Client: The target is a DUF4262 domain-containing protein from Pseudomonadota: MPNREAKDPAESKALADVEAYGCHILYVLEEDDNPPFSYSVGIEHNFKAPELIVIGLKPEISQSIINEYCRRVRSGEIFEPGQRASGFVNGFDCQFGTVHVGHYREHFGWDIWFYDGLDFRVMQLIFPTTEGVWPWEVDASDWFRARQPLLDTEPSPKDMD

The starting design is a 79-residue minibinder: NDSDAFENGFVVARPVGGQWRTILYLPAGSENPREDYIRLLEALIASLAELLRSGKATERRIESYLDVIESVAEAIRRH

How does it sit?

Consultant: All structures and effects here are computed, not measured. The binder's second strand pairs with a target strand: T22, L24 and the following loop residue L26 make backbone hydrogen bonds to the target's L29, Y27 and I25, respectively. The L26 side chain nestles among the target's I25, Y27, P59 and Q63. The binder's second helix covers the target's L29 and P59, with R61 and R78 forming salt bridges to the target's E31 and E60.

Client: What does G9E/V68A do?

Consultant: It comes out ahead in the prediction and becomes the baseline. Loop position 9 only grazes the target's K13 with either residue. In the second helix, alanine loosens valine's contact with the target's L29 and P59, while elsewhere the binder's R14 gains a salt bridge to the target's D8. A smaller residue may let the helix settle, but neither substitution is tested alone.

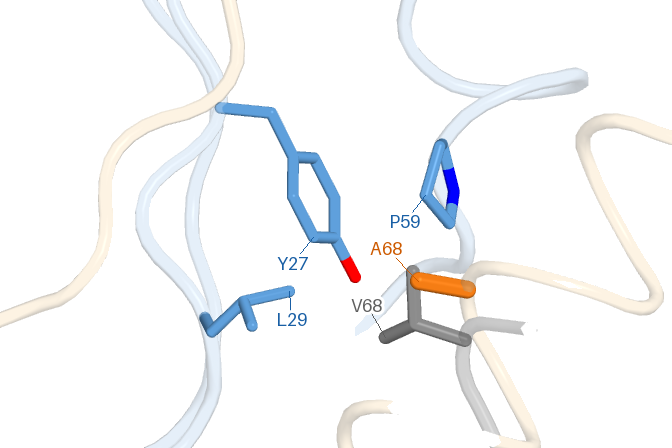
V68A beside the target's Y27, L29 and P59, with the old side chain gray, the new one orange and target residues blue. These views use one predicted model apiece and draw its polar contacts as dashes; only those that persist from model to model count as bonds in the text.

Client: And D4E/N8S?

Consultant: Predicted affinity is higher, so this pair is carried forward too. Neither loop position holds a lasting contact with the target, before or after. The binder's A68 now rests against the target's L29, but some polar contacts disappear, including R14's salt bridge. The contacts don't explain the gain.

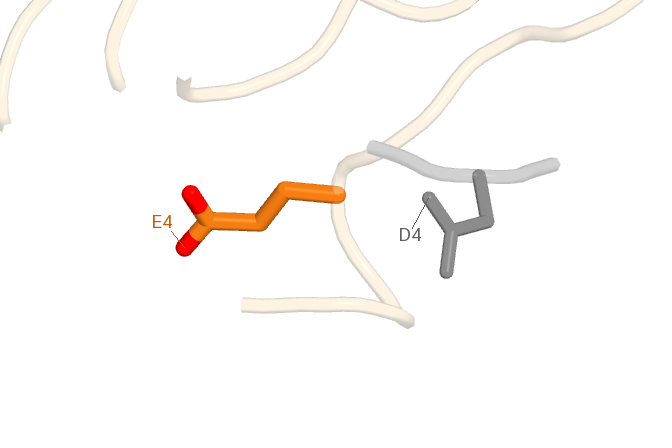
D4E, with the old binder laid onto the new pose and no target residue close enough to draw.

Client: How does E70K/R78A fare?

Consultant: It is predicted to bind much more weakly. Both positions lie in the second helix. E70 only brushes the target's K58, and lysine loses even that. Alanine gives up R78's packing and salt bridge with the target's E60. Losing that charge pair is a plausible cause, though a positive charge near the target's K58 could also contribute.

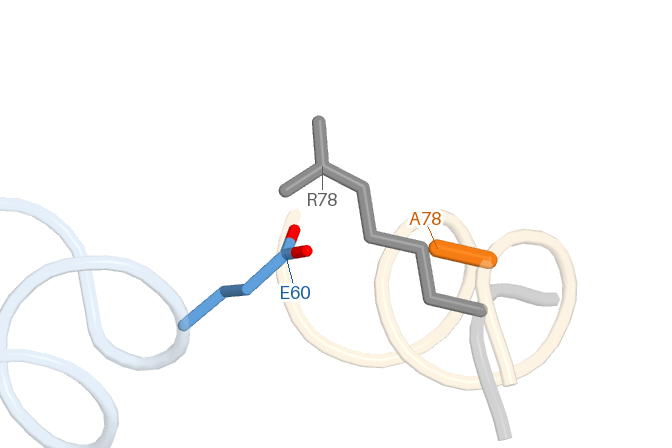
R78A with the target's E60.

Client: What about E7A?

Consultant: It comes out behind in the prediction. Neither glutamate nor alanine at this loop position keeps hold of the target, and the binder even gains contacts elsewhere, so the interface offers no clear explanation.

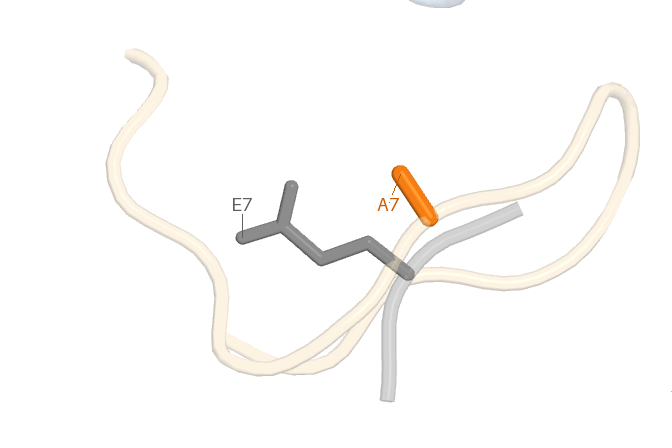
E7A, with no target residue near enough to show.

Client: What happens with D67W/S71F?

Consultant: The pair is predicted to destabilize the complex strongly. Tryptophan lies against the target's K58, as aspartate does. Phenylalanine touches the target's P59 and E60 but cannot make serine's hydrogen bond to the E60 backbone. The binder's L26 also loses the target's P59, suggesting that extra bulk on this helix disturbs the neighboring fit.

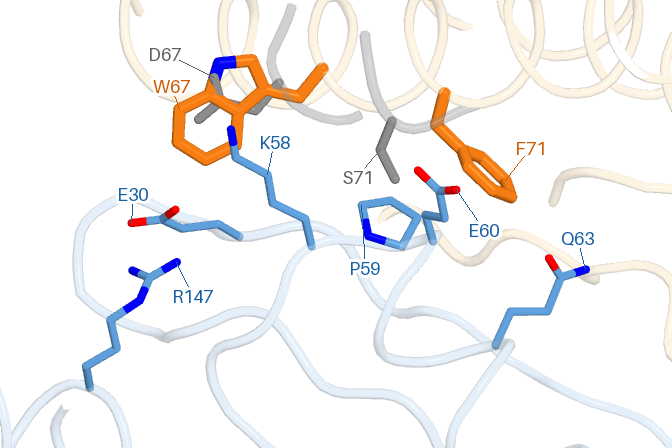
S71F and D67W among the target's E30, K58, P59, E60, Q63 and R147.

Client: And A68Y/A75M?

Consultant: Predicted affinity is far lower. Tyrosine reaches beyond the target's L29 to Y27, P59 and the E30 backbone, while methionine keeps alanine's contact with the target's E60. Along the same helix, however, the binder's R60 loses its packing with the target's D32, and S64 loses its hydrogen bond to the target's E30. One or both larger side chains may prop the helix out of position.

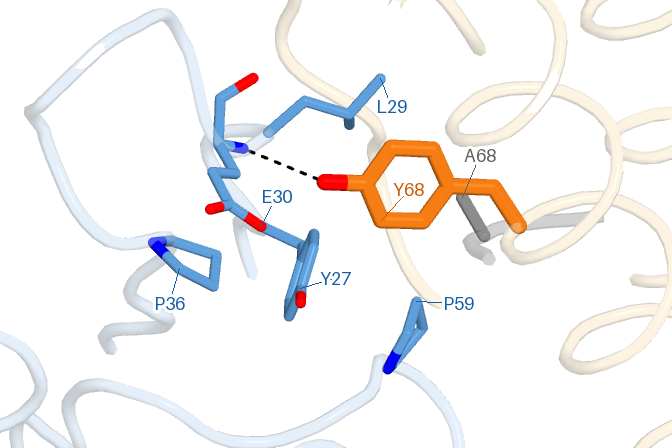
A68Y with the target's Y27, L29, E30, P36 and P59.

Client: What is the effect of Y25S?

Consultant: It is computed to be favorable and joins the baseline. On the pairing strand, tyrosine spreads across the target's A10, K13, H24, L26 and W110. Serine keeps the K13 contact and hydrogen-bonds to H24. The binder's E9 and I23 also settle against the target's K13 and L26, respectively. I infer that a small polar group lets its neighbors fit better than the ring does.

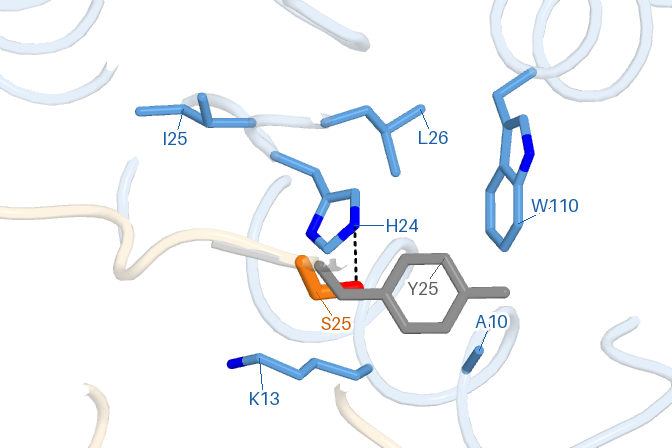
Y25S amid the target's A10, K13, H24, I25, L26 and W110.

Client: How about P27Q?

Consultant: The prediction is about level, so proline stays. In the loop after the strand, proline's backbone bonds to the target's Q63. Glutamine keeps that and adds hydrogen bonds to the target's K13, D17 and N67. Losses elsewhere, including the binder's Y65 contact with the target's L29, may offset them.

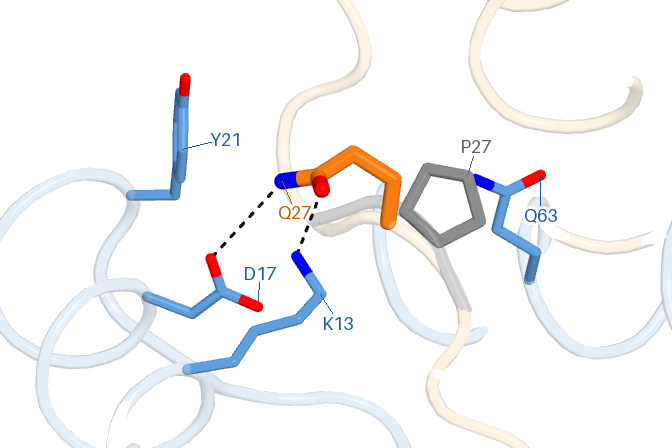
P27Q with the target's K13, D17, Y21 and Q63.

Client: What does L24K/E74R give?

Consultant: It falls far behind in the prediction, and the binder docks differently. L24 pairs with the target's Y27 backbone and lies against Y27 and L29; lysine loses all of this. On the helix, arginine turns a glancing contact with the target's E60 into a salt bridge. Placing a charge in the hydrophobic strand interface is the likelier problem, although the two substitutions aren't separated.

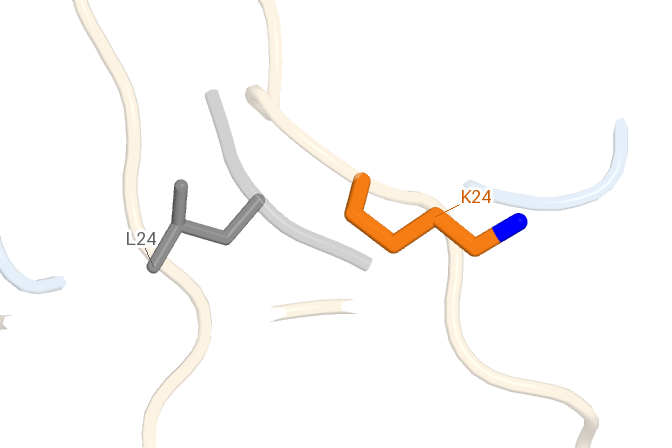
L24K, with the old binder overlaid on the new pose and no target residue within drawing range.

Client: And E7I/V16S?

Consultant: This is computed to be strongly unfavorable, and the binder shifts. E7 sits near the target's like-charged D8, whereas isoleucine lands among the target's I25, Y27, P59 and Q63, the site used by the binder's L26. Serine on the first strand loses valine's faint contact with the target's F37 and E106. Isoleucine may be competing for the L26 site, though that wouldn't explain E7A.

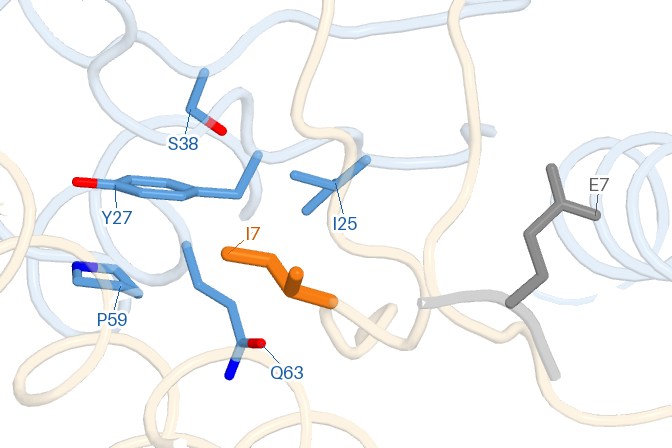
E7I with the target's I25, Y27, S38, P59 and Q63, the old binder laid onto the new pose.

Client: What about S64N?

Consultant: Predicted affinity is essentially unchanged, and serine stays. Both helix residues touch the target's E30 and hydrogen-bond to its backbone, so asparagine appears to do the same job.

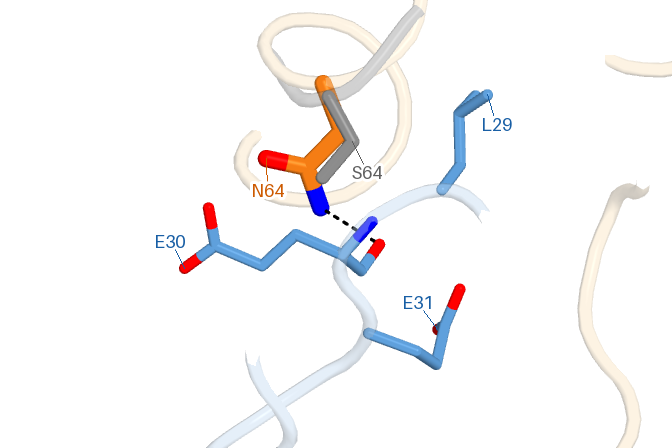
S64N near the target's L29, E30 and E31.

Client: How does F10Y compare?

Consultant: It is computed to be neutral and isn't kept. Either ring at this loop position leans on the target's K13, and the added hydroxyl finds no partner on the target.

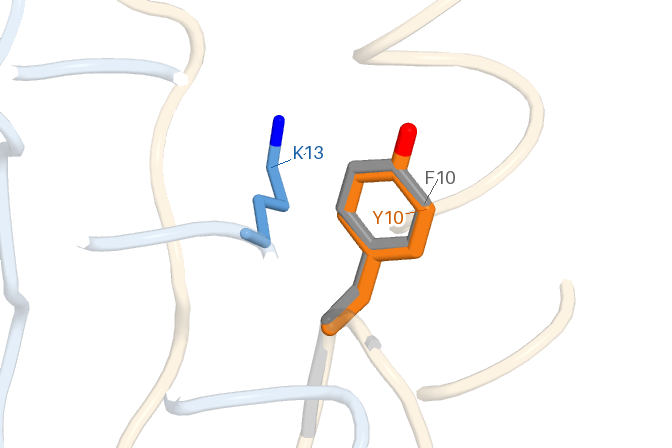
F10Y beside the target's K13.

Client: What comes of R21L/R60K?

Consultant: It is predicted to bind about as tightly as the baseline, which stands. Strand residue R21 contacts the target's V28 and E31 and bonds to the L29 and P35 backbone; leucine merely skims V28. Helix residue R60 forms salt bridges with the target's E30 and D33, while lysine only brushes D32 and D33. These polar contacts look dispensable, perhaps because water competes for them.

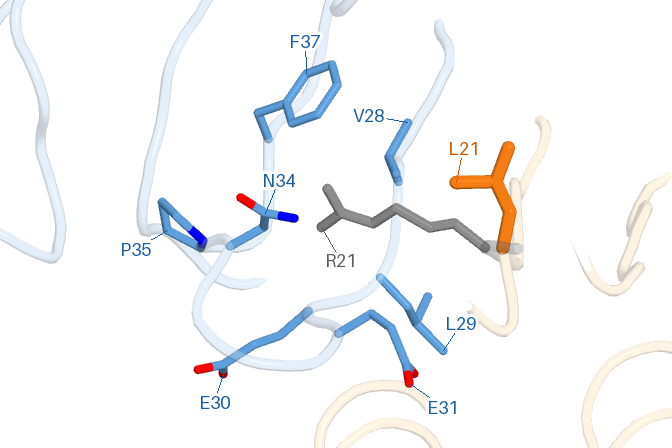
R21L with the target's V28, L29, E30, E31, N34, P35 and F37.

Client: And W20R/L24I?

Consultant: The prediction shows no real change, so neither is adopted. Strand position 20 hardly reaches the target's E31 with either side chain. Isoleucine preserves leucine's backbone pairing and its contact with the target's Y27 and L29, consistent with position 24 needing hydrophobic character more than one exact shape.

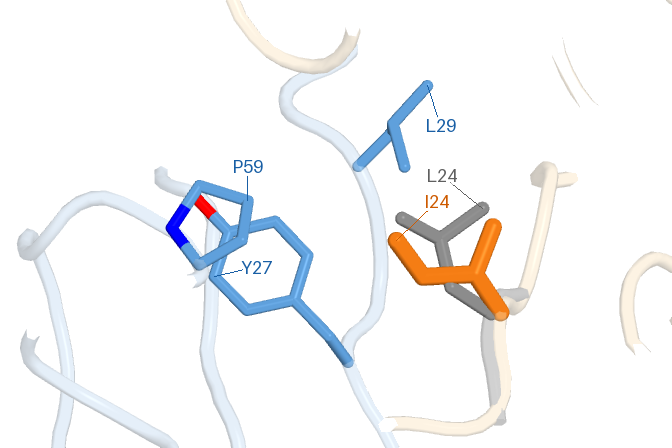
L24I against the target's Y27, L29 and P59.

Client: What does L26N do?

Consultant: It is predicted to destabilize the complex severely, with the binder adopting another orientation. Leucine pairs with the target's I25 backbone and fills the site formed by I25, Y27, P59 and Q63. Asparagine is left grazing the target's P9. This single substitution points to L26 as an anchor, probably because a polar amide is poorly suited to that largely hydrophobic site.

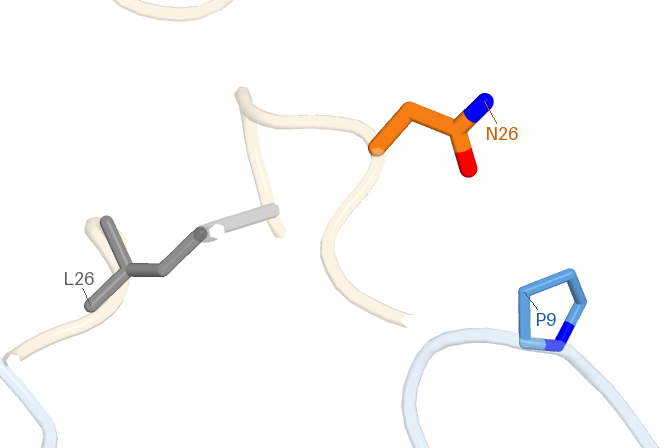
L26N and the target's P9, with the old binder superimposed on the new pose.

Client: What about Q19R?

Consultant: It comes out even in the prediction, and glutamine stays. This strand residue trades hydrogen bonds with the target's D32 and N34 for a salt bridge with D32, apparently a fair exchange.

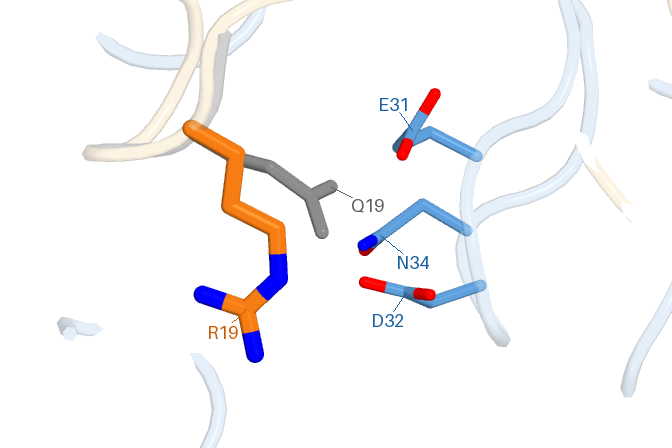
Q19R by the target's E31, D32 and N34.

Client: And Q19Y?

Consultant: Predicted affinity holds steady, leaving the baseline as it is. Tyrosine replaces those hydrogen bonds by lying across the target's E31, D32 and N34. That acidic loop seems to accept quite different partners.

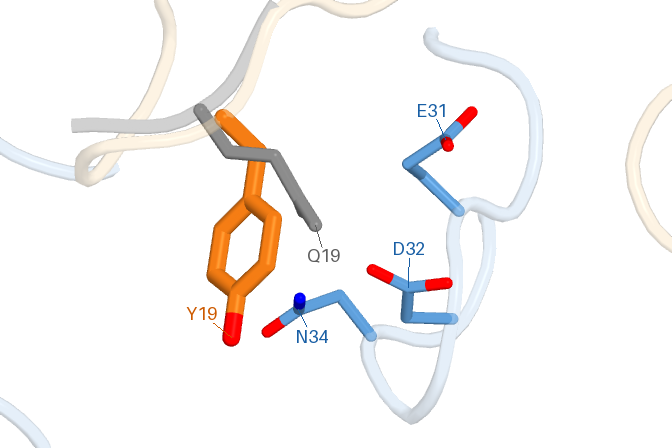
Q19Y with the target's E31, D32 and N34.

Client: How does S64A fare?

Consultant: It is computed to make little difference and isn't retained. Alanine loses the hydrogen bond to the target's E30 backbone but touches L29 and E30. Together with S64N, this suggests the bond is optional.

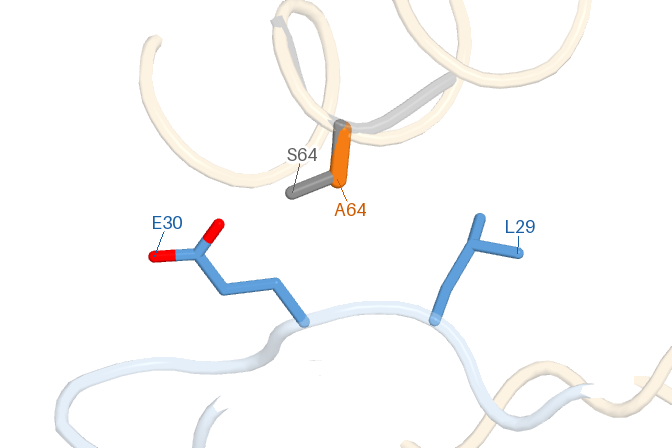
S64A next to the target's L29 and E30.

Client: Which design is best overall?

Consultant: The one carrying D4E/N8S/G9E/Y25S/V68A. It comes out far ahead of the start in the prediction, and its modelled interface is confident.

Its sequence is: NDSEAFESEFVVARPVGGQWRTILSLPAGSENPREDYIRLLEALIASLAELLRSGKATERRIESYLDAIESVAEAIRRH

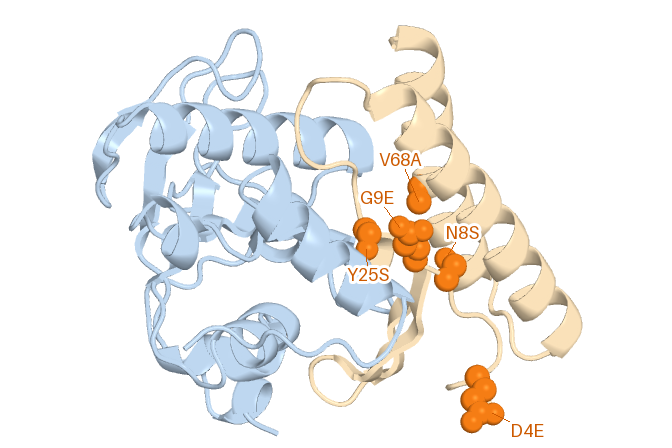
The whole final complex, with the target pale blue, the binder pale orange and side chains that differ from the start as orange spheres.

Client: So what does this target want from a binder?

Consultant: The predictions favor strand pairing through binder positions 22, 24 and 26, with leucine or isoleucine at 24 and leucine at 26 covering the target's hydrophobic patch of I25, Y27, L29 and P59. Between them, small, polar serine is preferred to tyrosine at 25. On paired evidence only, they favor small helix residues at 68, 71 and 75, and arginine at 78 opposite the target's E60. Binder positions 19, 21, 60 and 64, around the target's acidic loop, tolerate the changes tried.

They argue against polar or charged replacements at 24 and 26, bulky residues on the helix face, and swapping the binder's E7 for a nonpolar residue, though the reason there is unclear. Extra contacts alone don't raise predicted affinity; a good fit around the paired strand appears to matter more.